The target here is a RelE/ParE family toxin from Actinomycetes, the toxin half of a type II toxin-antitoxin system, in which a partner antitoxin normally holds the toxin in check. The binder is an 89-residue minibinder. Structures and changes in binding are all computed, never measured, so whether any of these designs really binds is unknown.

Target sequence: MSDQSYRIEVSGSAMRALSRLPEKMADAVLRFLDGPLTENPMRVTKPLGAELDSMRSGYVGIAYRVLVRIDEDKRVVQVMRIAHRADAYRPF

The site combines a strand (target R7 to V10) with helical surface running from G12 to D34. It offers greasy patches (V10, M15, L18, L30, L33), acids (E9, E23, D27, D34), bases (R7, R16, R20, R31) and exposed backbone.

Starting binder: MKKEELLKAIKKLEKIAKEAKELDAKSVNPRIPDFYIKQARQYIENGDYDEAIEILKLLLKKLKNPSTDEFLRRALREILKEIEEVEKE

Co-folded model of the target and the binder:
């Protein structure tokens, strides 16, 4: 039985968004990705609906969101978007 | 074969990033280089060389300290050259 961490895969667009964040915010996002998201992605994200119903949202501080798709069988979390809450939930 | 050589080079890059952190933790946020290099390694494993190049170029732009980041910048330029050569072949 394994409660081992998930592997985090970050899309190219999410990596570009991360690179544009101020360093303190980038560090906060990275702490979330390498910690809680890796350890228990289902617990630290909320399901989304409508056009985003295959995805879940994680919160980094008040202002930022990390949109993910979780593959529980492969234990992979795909980070699809890192964005300010004002823009995070737009359709893909 | 070429993928294997690139993965060996990325592993050396990971080691250089660790050593740079030990020399001057204030100048380099160790979480940022480690994360970028890990993502690049995953892209190389998948054969996504264009994406690996992009990520490593993004990291290169973030390294600003001329004294403590120089070894990492040099190593980054070397692996970028190697990945670009693989794509041409």
């Amino acid at each position: 039985m394994s409660d081992q961490s998930y592997r985090i895969e970050v899309s190219g667009s999410a990596m570009r968004a991360l690179s544009r964040l101020p360093e303190k915010m980038a560090d906060a996002v990275l702490r979330f990705l390498d910690g809680p998201l890796t350890e228990n992605p289902m617990r630290v994200t909320k399901p989304l609906g409508a056009e985003l119903d295959s995805m879940r949202s994680g919160y980094v501080g008040i202002a930022y969101r990390v949109l993910v798709r979780i593959d529980e069988d492969k234990r992979v979390v795909q980070v699809m978007r890192i964005a300010h809450r004002a823009d995070a939930y737009r359709p893909f | 074969m070429k993928k294997e050589e690139l993965l060996k080079a990325i592993k050396k890059l990971e080691k250089i990033a660790k050593e740079a952190k030990e020399l001057d933790a204030k100048s380099v946020n160790p979480r940022i280089p480690d994360f970028y290099i890990k993502q690049a390694r995953q892209y190389i494993e998948n054969g996504d060389y264009d994406e690996a190049i992009e990520i490593l170029k993004l990291l290169l732009k973030k390294l600003k300290n001329p004294s403590t980041d120089e070894f990492l910048r040099r190593a980054l330029r070397e692996i970028l050259k190697e990945i670009e050569e693989v794509e041409k072949e």

In the starting model, binder helix 2 supplies most contacts. F35 covers target V10, L30 and L33, K38 pairs with D34, and Q39 and Y43 reach strand backbone. Helix 3 adds I55 and L58 against M15. "The template" below always means the best design so far.

Problem: The mutant carries V28→I + Y36→F. In the template, loop residue V28 has no steady target contact, and Y36, on helix 2, rests on target M15. Does V28→I + Y36→F make this binder a weaker binder of the target?

Solution: No, a stronger one is predicted. F36 now touches target L18 and S19 as well as M15, while I28 still makes no steady contact. Losing the hydroxyl probably suits this greasy patch, though the pair was tested together. Both mutations enter the template.

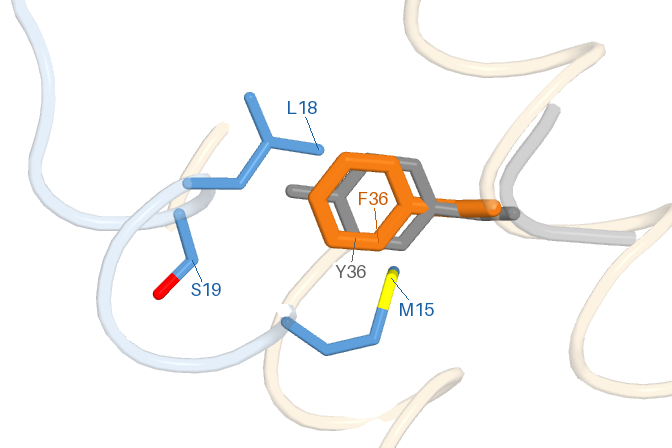
Y36→F in close-up, with the old side chain gray, the new one orange and target residues M15, L18 and S19 blue. Throughout, dashed lines are the polar contacts of just the one model drawn; only those that persist from model to model count as bonds in the text.

Problem: The next mutant has P30→E + I32→V, both on helix 2. P30 has no steady contact; I32 lies against target E23 and L30. What happens to binding of the target when the binder carries P30→E + I32→V?

Solution: Binding probably deteriorates, and by a large margin. V32 keeps L30 but loses E23, and E30 sits close to target E23. Two negative charges near each other are a likely cost. The template stays as it was.

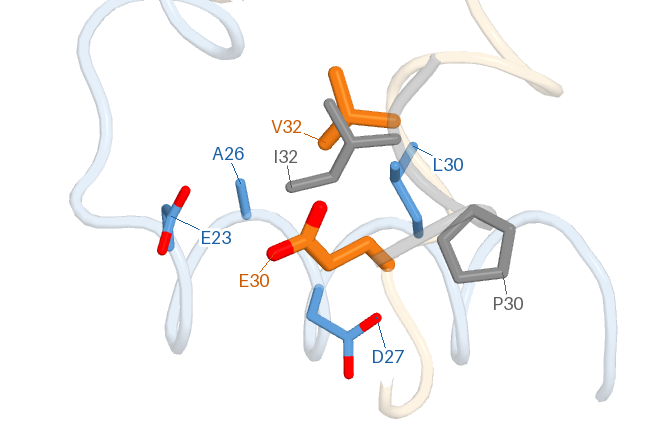
P30→E and I32→V beside target E23, A26, D27 and L30.

Problem: This mutant combines Q42→I, on helix 2, with K62→R, on helix 3. Q42's side chain hydrogen-bonds to the backbone of target I8; K62's does so to the backbone of S19 and L21. Can Q42→I + K62→R be regarded as beneficial for engagement of the target?

Solution: Yes, the pair is predicted to be beneficial. I42 gives up its hydrogen bond but nestles against target R7 and E9. R62 keeps both backbone bonds and adds a salt bridge to E23, a natural match of opposite charges. Binder E54 loses its salt bridge to R16. Both mutations are carried forward, with credit shared.

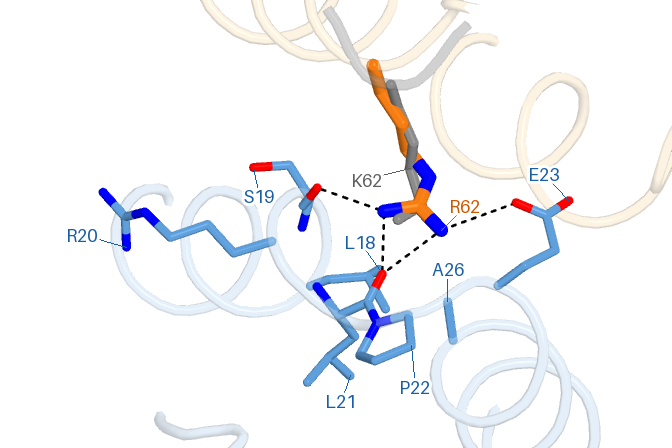
K62→R near target L18, S19, R20, L21, P22, E23 and A26.

Problem: Two helix 3 residues change: L58→A + R62→K. L58 lies on target M15, R16 and S19, while R62 holds the backbone of S19 and L21 and pairs with E23. Say we engineered L58→A + R62→K into the binder. Gain, loss, or no real change in binding?

Solution: Loss, and a large one, by prediction. A58 only grazes S19, and K62 keeps the S19 bond but not L21 or E23. E54 regains its salt bridge to R16, without apparent rescue. Alanine is probably too small to fill leucine's place. The template is unchanged.

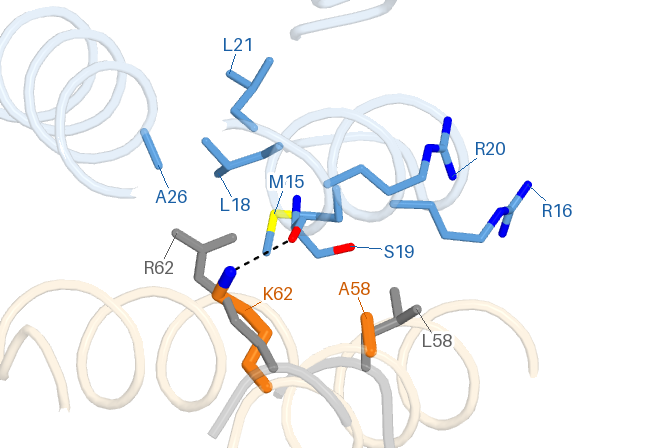
L58→A and R62→K near target M15, R16, L18, S19, R20, L21 and A26.

Problem: A single mutation, I55→D, falls on helix 3, where I55 sits against target M15. Does I55→D make this binder a weaker binder of the target?

Solution: Yes, far weaker in the prediction. D55 has only marginal contact with M15, and binder Q39 loses its bond to the backbone of V10. New contacts from F35 to M15 and E54 to R16 do not compensate. A charged side chain is a poor partner for greasy M15, which likely explains much of the loss. I55 stays.

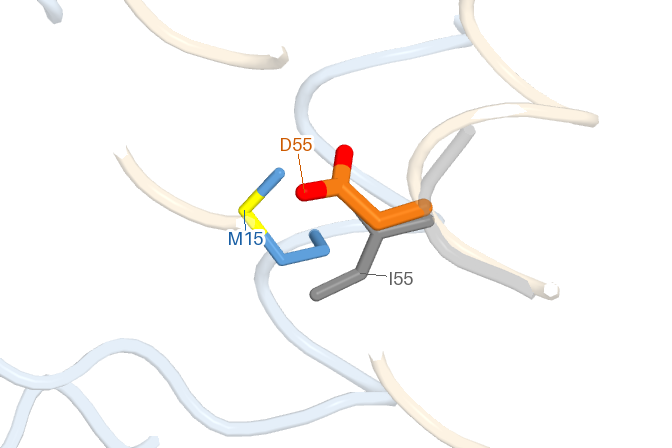
I55→D facing target M15.

Problem: Four positions change at once: F35→I + F36→V + I55→V + R62→M. F35 covers target V10, L18, L30, L33 and D34; F36 touches M15, L18 and S19; I55 meets M15; R62 bonds to the backbone of S19 and L21 and pairs with E23. What happens to binding of the target when the binder carries all four?

Solution: Binding probably deteriorates severely. The model gives no trustworthy placement, so new contacts cannot be read. The mutant trades two aromatic rings for smaller side chains and removes a positive charge, all plausible costs, but the blame cannot be divided. None is kept.

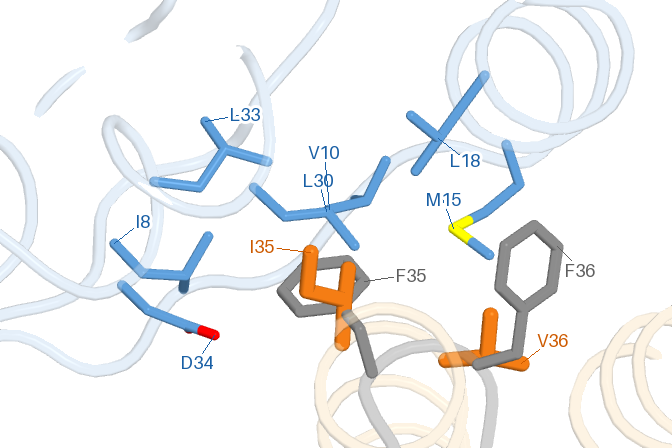
F35→I and F36→V, with the mutant laid onto the template's pose, near target I8, V10, M15, L18, L30, L33 and D34.

Problem: This mutant has I32→Y + R62→E. I32 touches target E23, A26 and L30; R62 makes its two backbone bonds and the E23 salt bridge. Can I32→Y + R62→E be regarded as beneficial for engagement of the target?

Solution: No, it is predicted to be detrimental. Y32 does gain a side-chain bond to the backbone of L18 and keeps A26 and L30, but E62 has no steady contact. A negative residue cannot replace arginine's pairing with E23, the likeliest reason. The template stands.

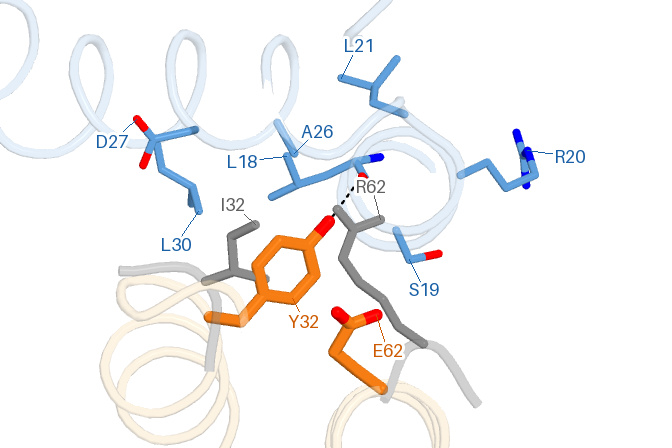
I32→Y and R62→E near target L18, S19, R20, L21, A26, D27 and L30.

Problem: Here I42→E + R62→H are combined. I42 lies along target R7 and E9, and R62 spans the S19 and L21 backbone and E23. Say we engineered I42→E + R62→H into the binder. Gain, loss, or no real change in binding?

Solution: A large loss is expected. The predicted pose is too uncertain to show what replaces the old contacts. Placing a negative charge where I42 meets E9 may be unfavorable, but the two mutations cannot be separated. Neither is adopted.

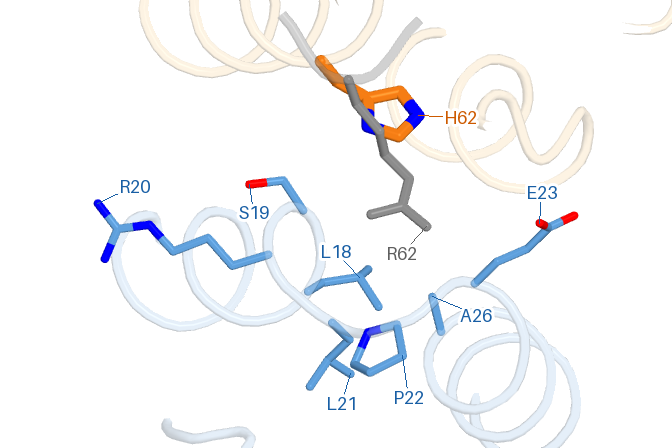
R62→H near target L18, S19, R20, L21, P22, E23 and A26.

Problem: The mutant pairs I42→V with L58→E. I42 contacts target R7 and E9; L58 contacts M15, R16 and S19. Does I42→V + L58→E make this binder a weaker binder of the target?

Solution: Yes, much weaker as modelled. V42 loses steady contact, E58 keeps only S19, and binder R31 drops its salt bridge to target D27. E54 gains R16, yet this does not offset the rest. Putting a charge where leucine met M15 is a probable cause. The template remains.

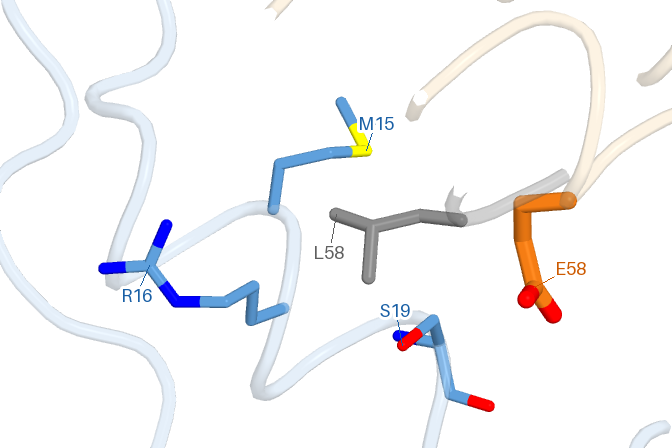
L58→E near target M15, R16 and S19.

Problem: P66→K is the only mutation, on helix 3, where P66 has no steady target contact. What happens to binding of the target when the binder carries P66→K?

Solution: Binding probably improves. K66 lies against target E23 and forms a salt bridge with it, and the backbone of binder N29 also gains a hydrogen bond to E23. Opposite charges offer a simple reason, and no other mutation shares the credit. K66 joins the template.

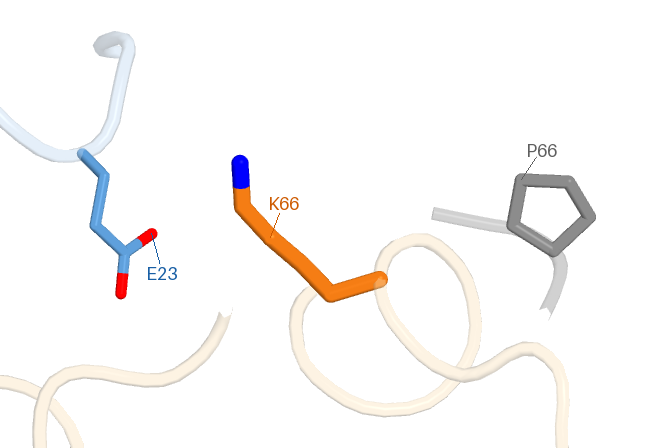
P66→K beside target E23, with the old binder laid onto the new pose.

Problem: Q39→N shortens one helix 2 side chain. Q39 bonds to the backbone of target I8 and V10 and also touches V10 and M15. Can Q39→N be regarded as beneficial for engagement of the target?

Solution: No, it is detrimental in the prediction. N39 retains M15 but loses both backbone bonds and V10. Asparagine has the same amide on a shorter chain, so it probably falls short of the strand. Q39 is retained.

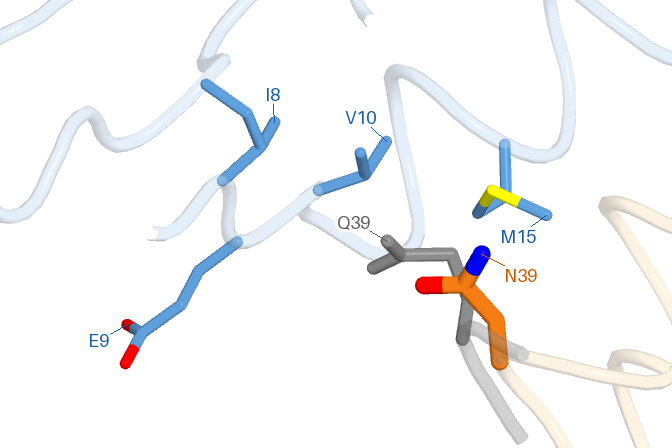
Q39→N near target I8, E9, V10 and M15.

Problem: The mutant carries S27→R + R31→Y. Loop residue S27 just reaches target E23. Binder R31 pairs with D27 and touches L30 and target R31, whose like charge is close by. Say we engineered S27→R + R31→Y into the binder. Gain, loss, or no real change in binding?

Solution: Loss, according to the model. R27 does form a salt bridge with E23, but Y31 has no steady contact and N29 lets go of E23. Tyrosine lacks the positive charge that paired with D27, a likely cost. The template is unaltered.

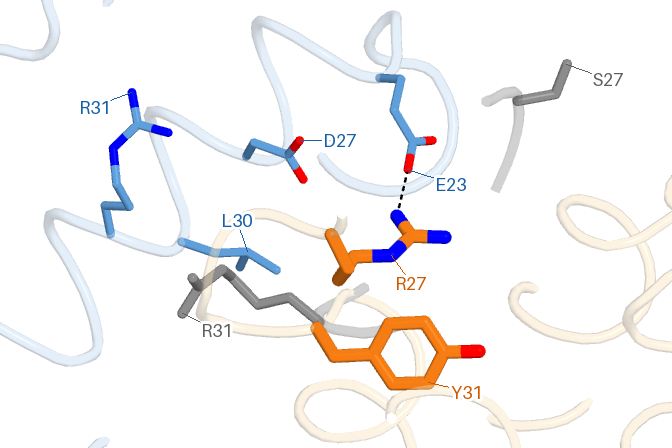
S27→R and R31→Y near target E23, D27, L30 and R31.

Problem: I32→L + R62→Y come together. I32 touches target E23, A26 and L30, and R62 has its backbone bonds and E23 salt bridge. Does I32→L + R62→Y make this binder a weaker binder of the target?

Solution: Yes, weaker by prediction. L32 shifts to L18 and L30, while Y62 only skims S19 and E23. Binder K61 also comes near target R20, a like charge. Losing arginine's charge opposite E23 probably hurts, though the pair is not separated. Neither mutation is kept.

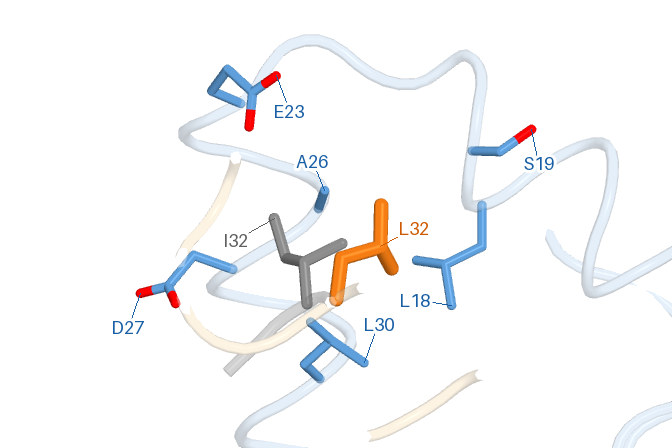
I32→L near target L18, S19, E23, A26, D27 and L30.

Problem: L23→V, on helix 1, joins K61→P, on helix 3. Neither old residue has a steady target contact. What happens to binding of the target when the binder carries L23→V + K61→P?

Solution: Binding probably deteriorates. V23 and P61 touch nothing steadily either, yet N29 loses E23 and R62 loses its E23 salt bridge; Y43 gains a bond to the backbone of G12. The effect therefore looks indirect, and the contacts do not show which mutation causes it. The template holds.

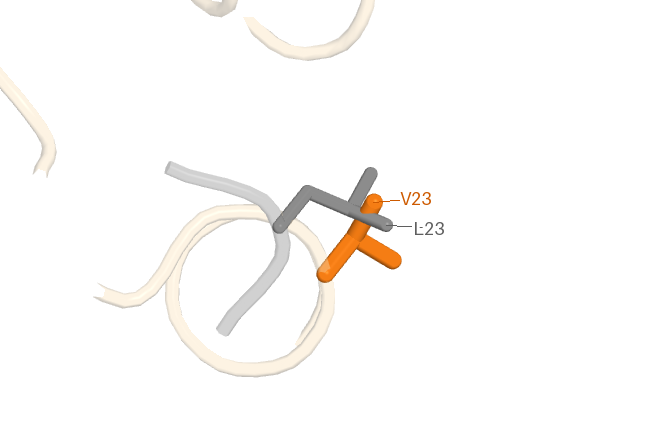
L23→V, with the old binder laid onto the new pose and no target residue close enough to be drawn.

Problem: Four mutations arrive together: I28→A + F35→H + K38→E + I42→V. I28 just reaches target E23, F35 covers V10, L18, L30, L33 and D34, K38 pairs with D34, and I42 meets R7 and E9. Can this set be regarded as beneficial for engagement of the target?

Solution: No, it is predicted to be strongly detrimental. No reliable pose emerges, so the new contacts are unknown. K38→E would swap attraction to D34 for repulsion, one plausible contributor among four. All are dropped.

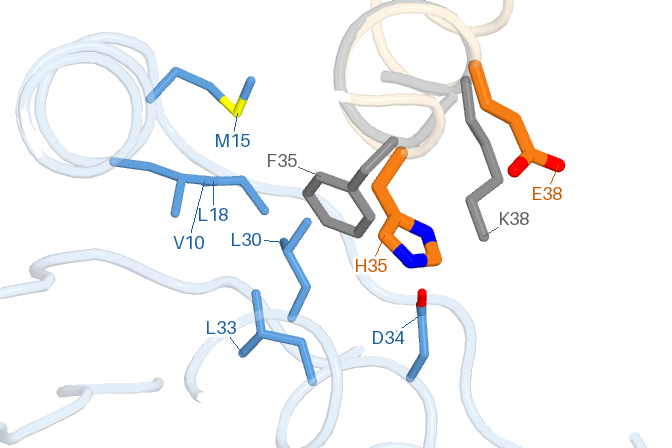
F35→H and K38→E, with the mutant laid onto the template's pose, near target V10, M15, L18, L30, L33 and D34.

Problem: This mutant has N29→S + L58→Q. N29 bonds to target E23 through its backbone and also to D27; L58 covers M15, R16 and S19. Say we engineered N29→S + L58→Q into the binder. Gain, loss, or no real change in binding?

Solution: A large loss is predicted. S29 keeps both bonds and adds contact with D27, whereas Q58 retains only S19. The damage therefore more likely lies at 58, where a polar side chain replaces a greasy one. The template does not change.

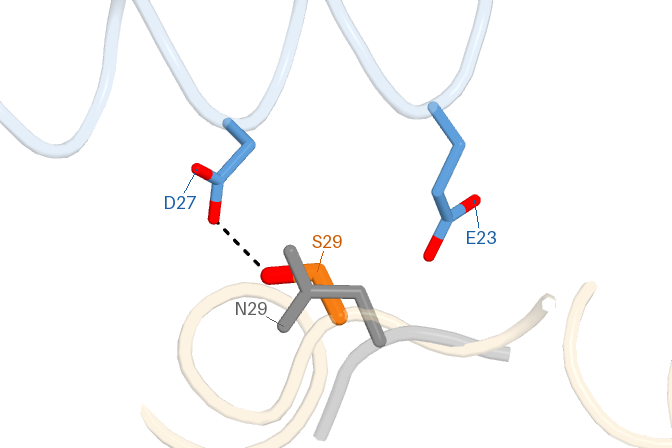
N29→S beside target E23 and D27.

Problem: The mutant carries M1→N + A25→P + N29→S + I32→V. M1 and A25 have no steady target contact; N29 bonds to E23 and D27; I32 touches E23, A26 and L30. Does this set make the binder a weaker binder of the target?

Solution: No, a stronger one is predicted. S29 keeps its bonds and adds contact with D27, V32 retains only L30, and N1 and P25 still touch nothing steadily. These contacts do not explain the gain, and no single mutation can claim it. All four enter the template.

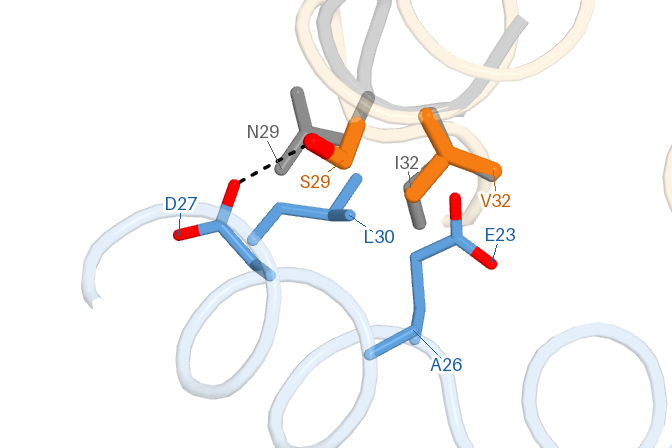
N29→S and I32→V near target E23, A26, D27 and L30.

Problem: F35→H + Q39→A both alter helix 2. F35 covers target V10, L18, L30, L33 and D34; Q39 bonds to the backbone of I8 and V10 and touches V10 and M15. What happens to binding of the target when the binder carries F35→H + Q39→A?

Solution: Binding probably deteriorates sharply. The placement is again unreliable, so no new contacts can be cited. Histidine is more polar than phenylalanine, and alanine cannot make glutamine's side-chain bonds; either could contribute. The template is kept.

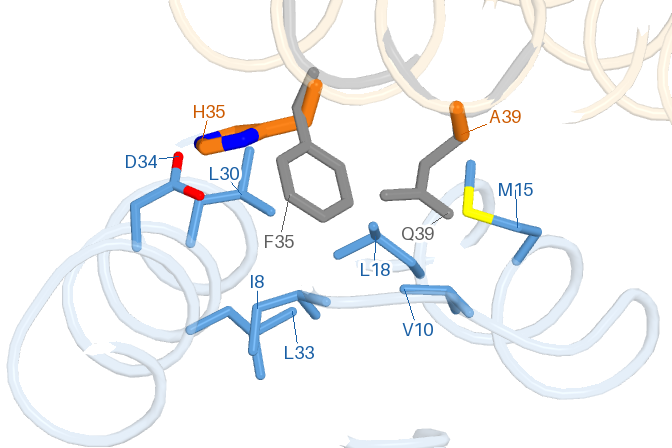
F35→H and Q39→A, with the mutant laid onto the template's pose, near target I8, V10, M15, L18, L30, L33 and D34.

The best design overall is therefore the one with M1→N + A25→P + V28→I + N29→S + I32→V + Y36→F + Q42→I + K62→R + P66→K, predicted to bind far better than the start.

Final binder: NKKEELLKAIKKLEKIAKEAKELDPKSISPRVPDFFIKQARIYIENGDYDEAIEILKLLLKRLKNKSTDEFLRRALREILKEIEEVEKE

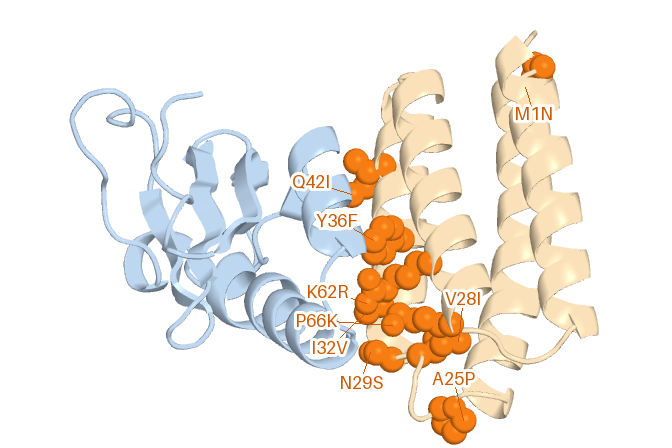
The whole final complex, with the target pale blue, the binder pale orange and the side chains that differ from the start shown as orange spheres.

What does this target want from a binder? The predictions favor a greasy core: phenylalanine at 35 and 36, isoleucine at 55 and leucine at 58, set against target V10, M15, L18, L30 and L33. Aspartate at 55 is costly on its own. Alanine, glutamate and glutamine at 58 all appear in much weaker mutants, though always with a partner mutation.

Around that core, charge should match. Lysine at 66 helps by itself opposite target E23, and arginine at 62 serves the same acid while holding nearby backbone; every replacement tried at 62 sits in a weaker combination. Arginine at 31 and lysine at 38 face D27 and D34. Acids near E23, such as glutamate at 30, look risky.

Along the strand, glutamine at 39 has the reach that asparagine lacks. Isoleucine at 42 is favored over valine or glutamate, but only from combined tests. Position 29 accepts asparagine or serine, and 32 accepts isoleucine or valine, while tyrosine and leucine at 32 appear only in weaker pairs. Finally, residues that never touch the target still deserve care, since changing them can accompany lost contacts elsewhere.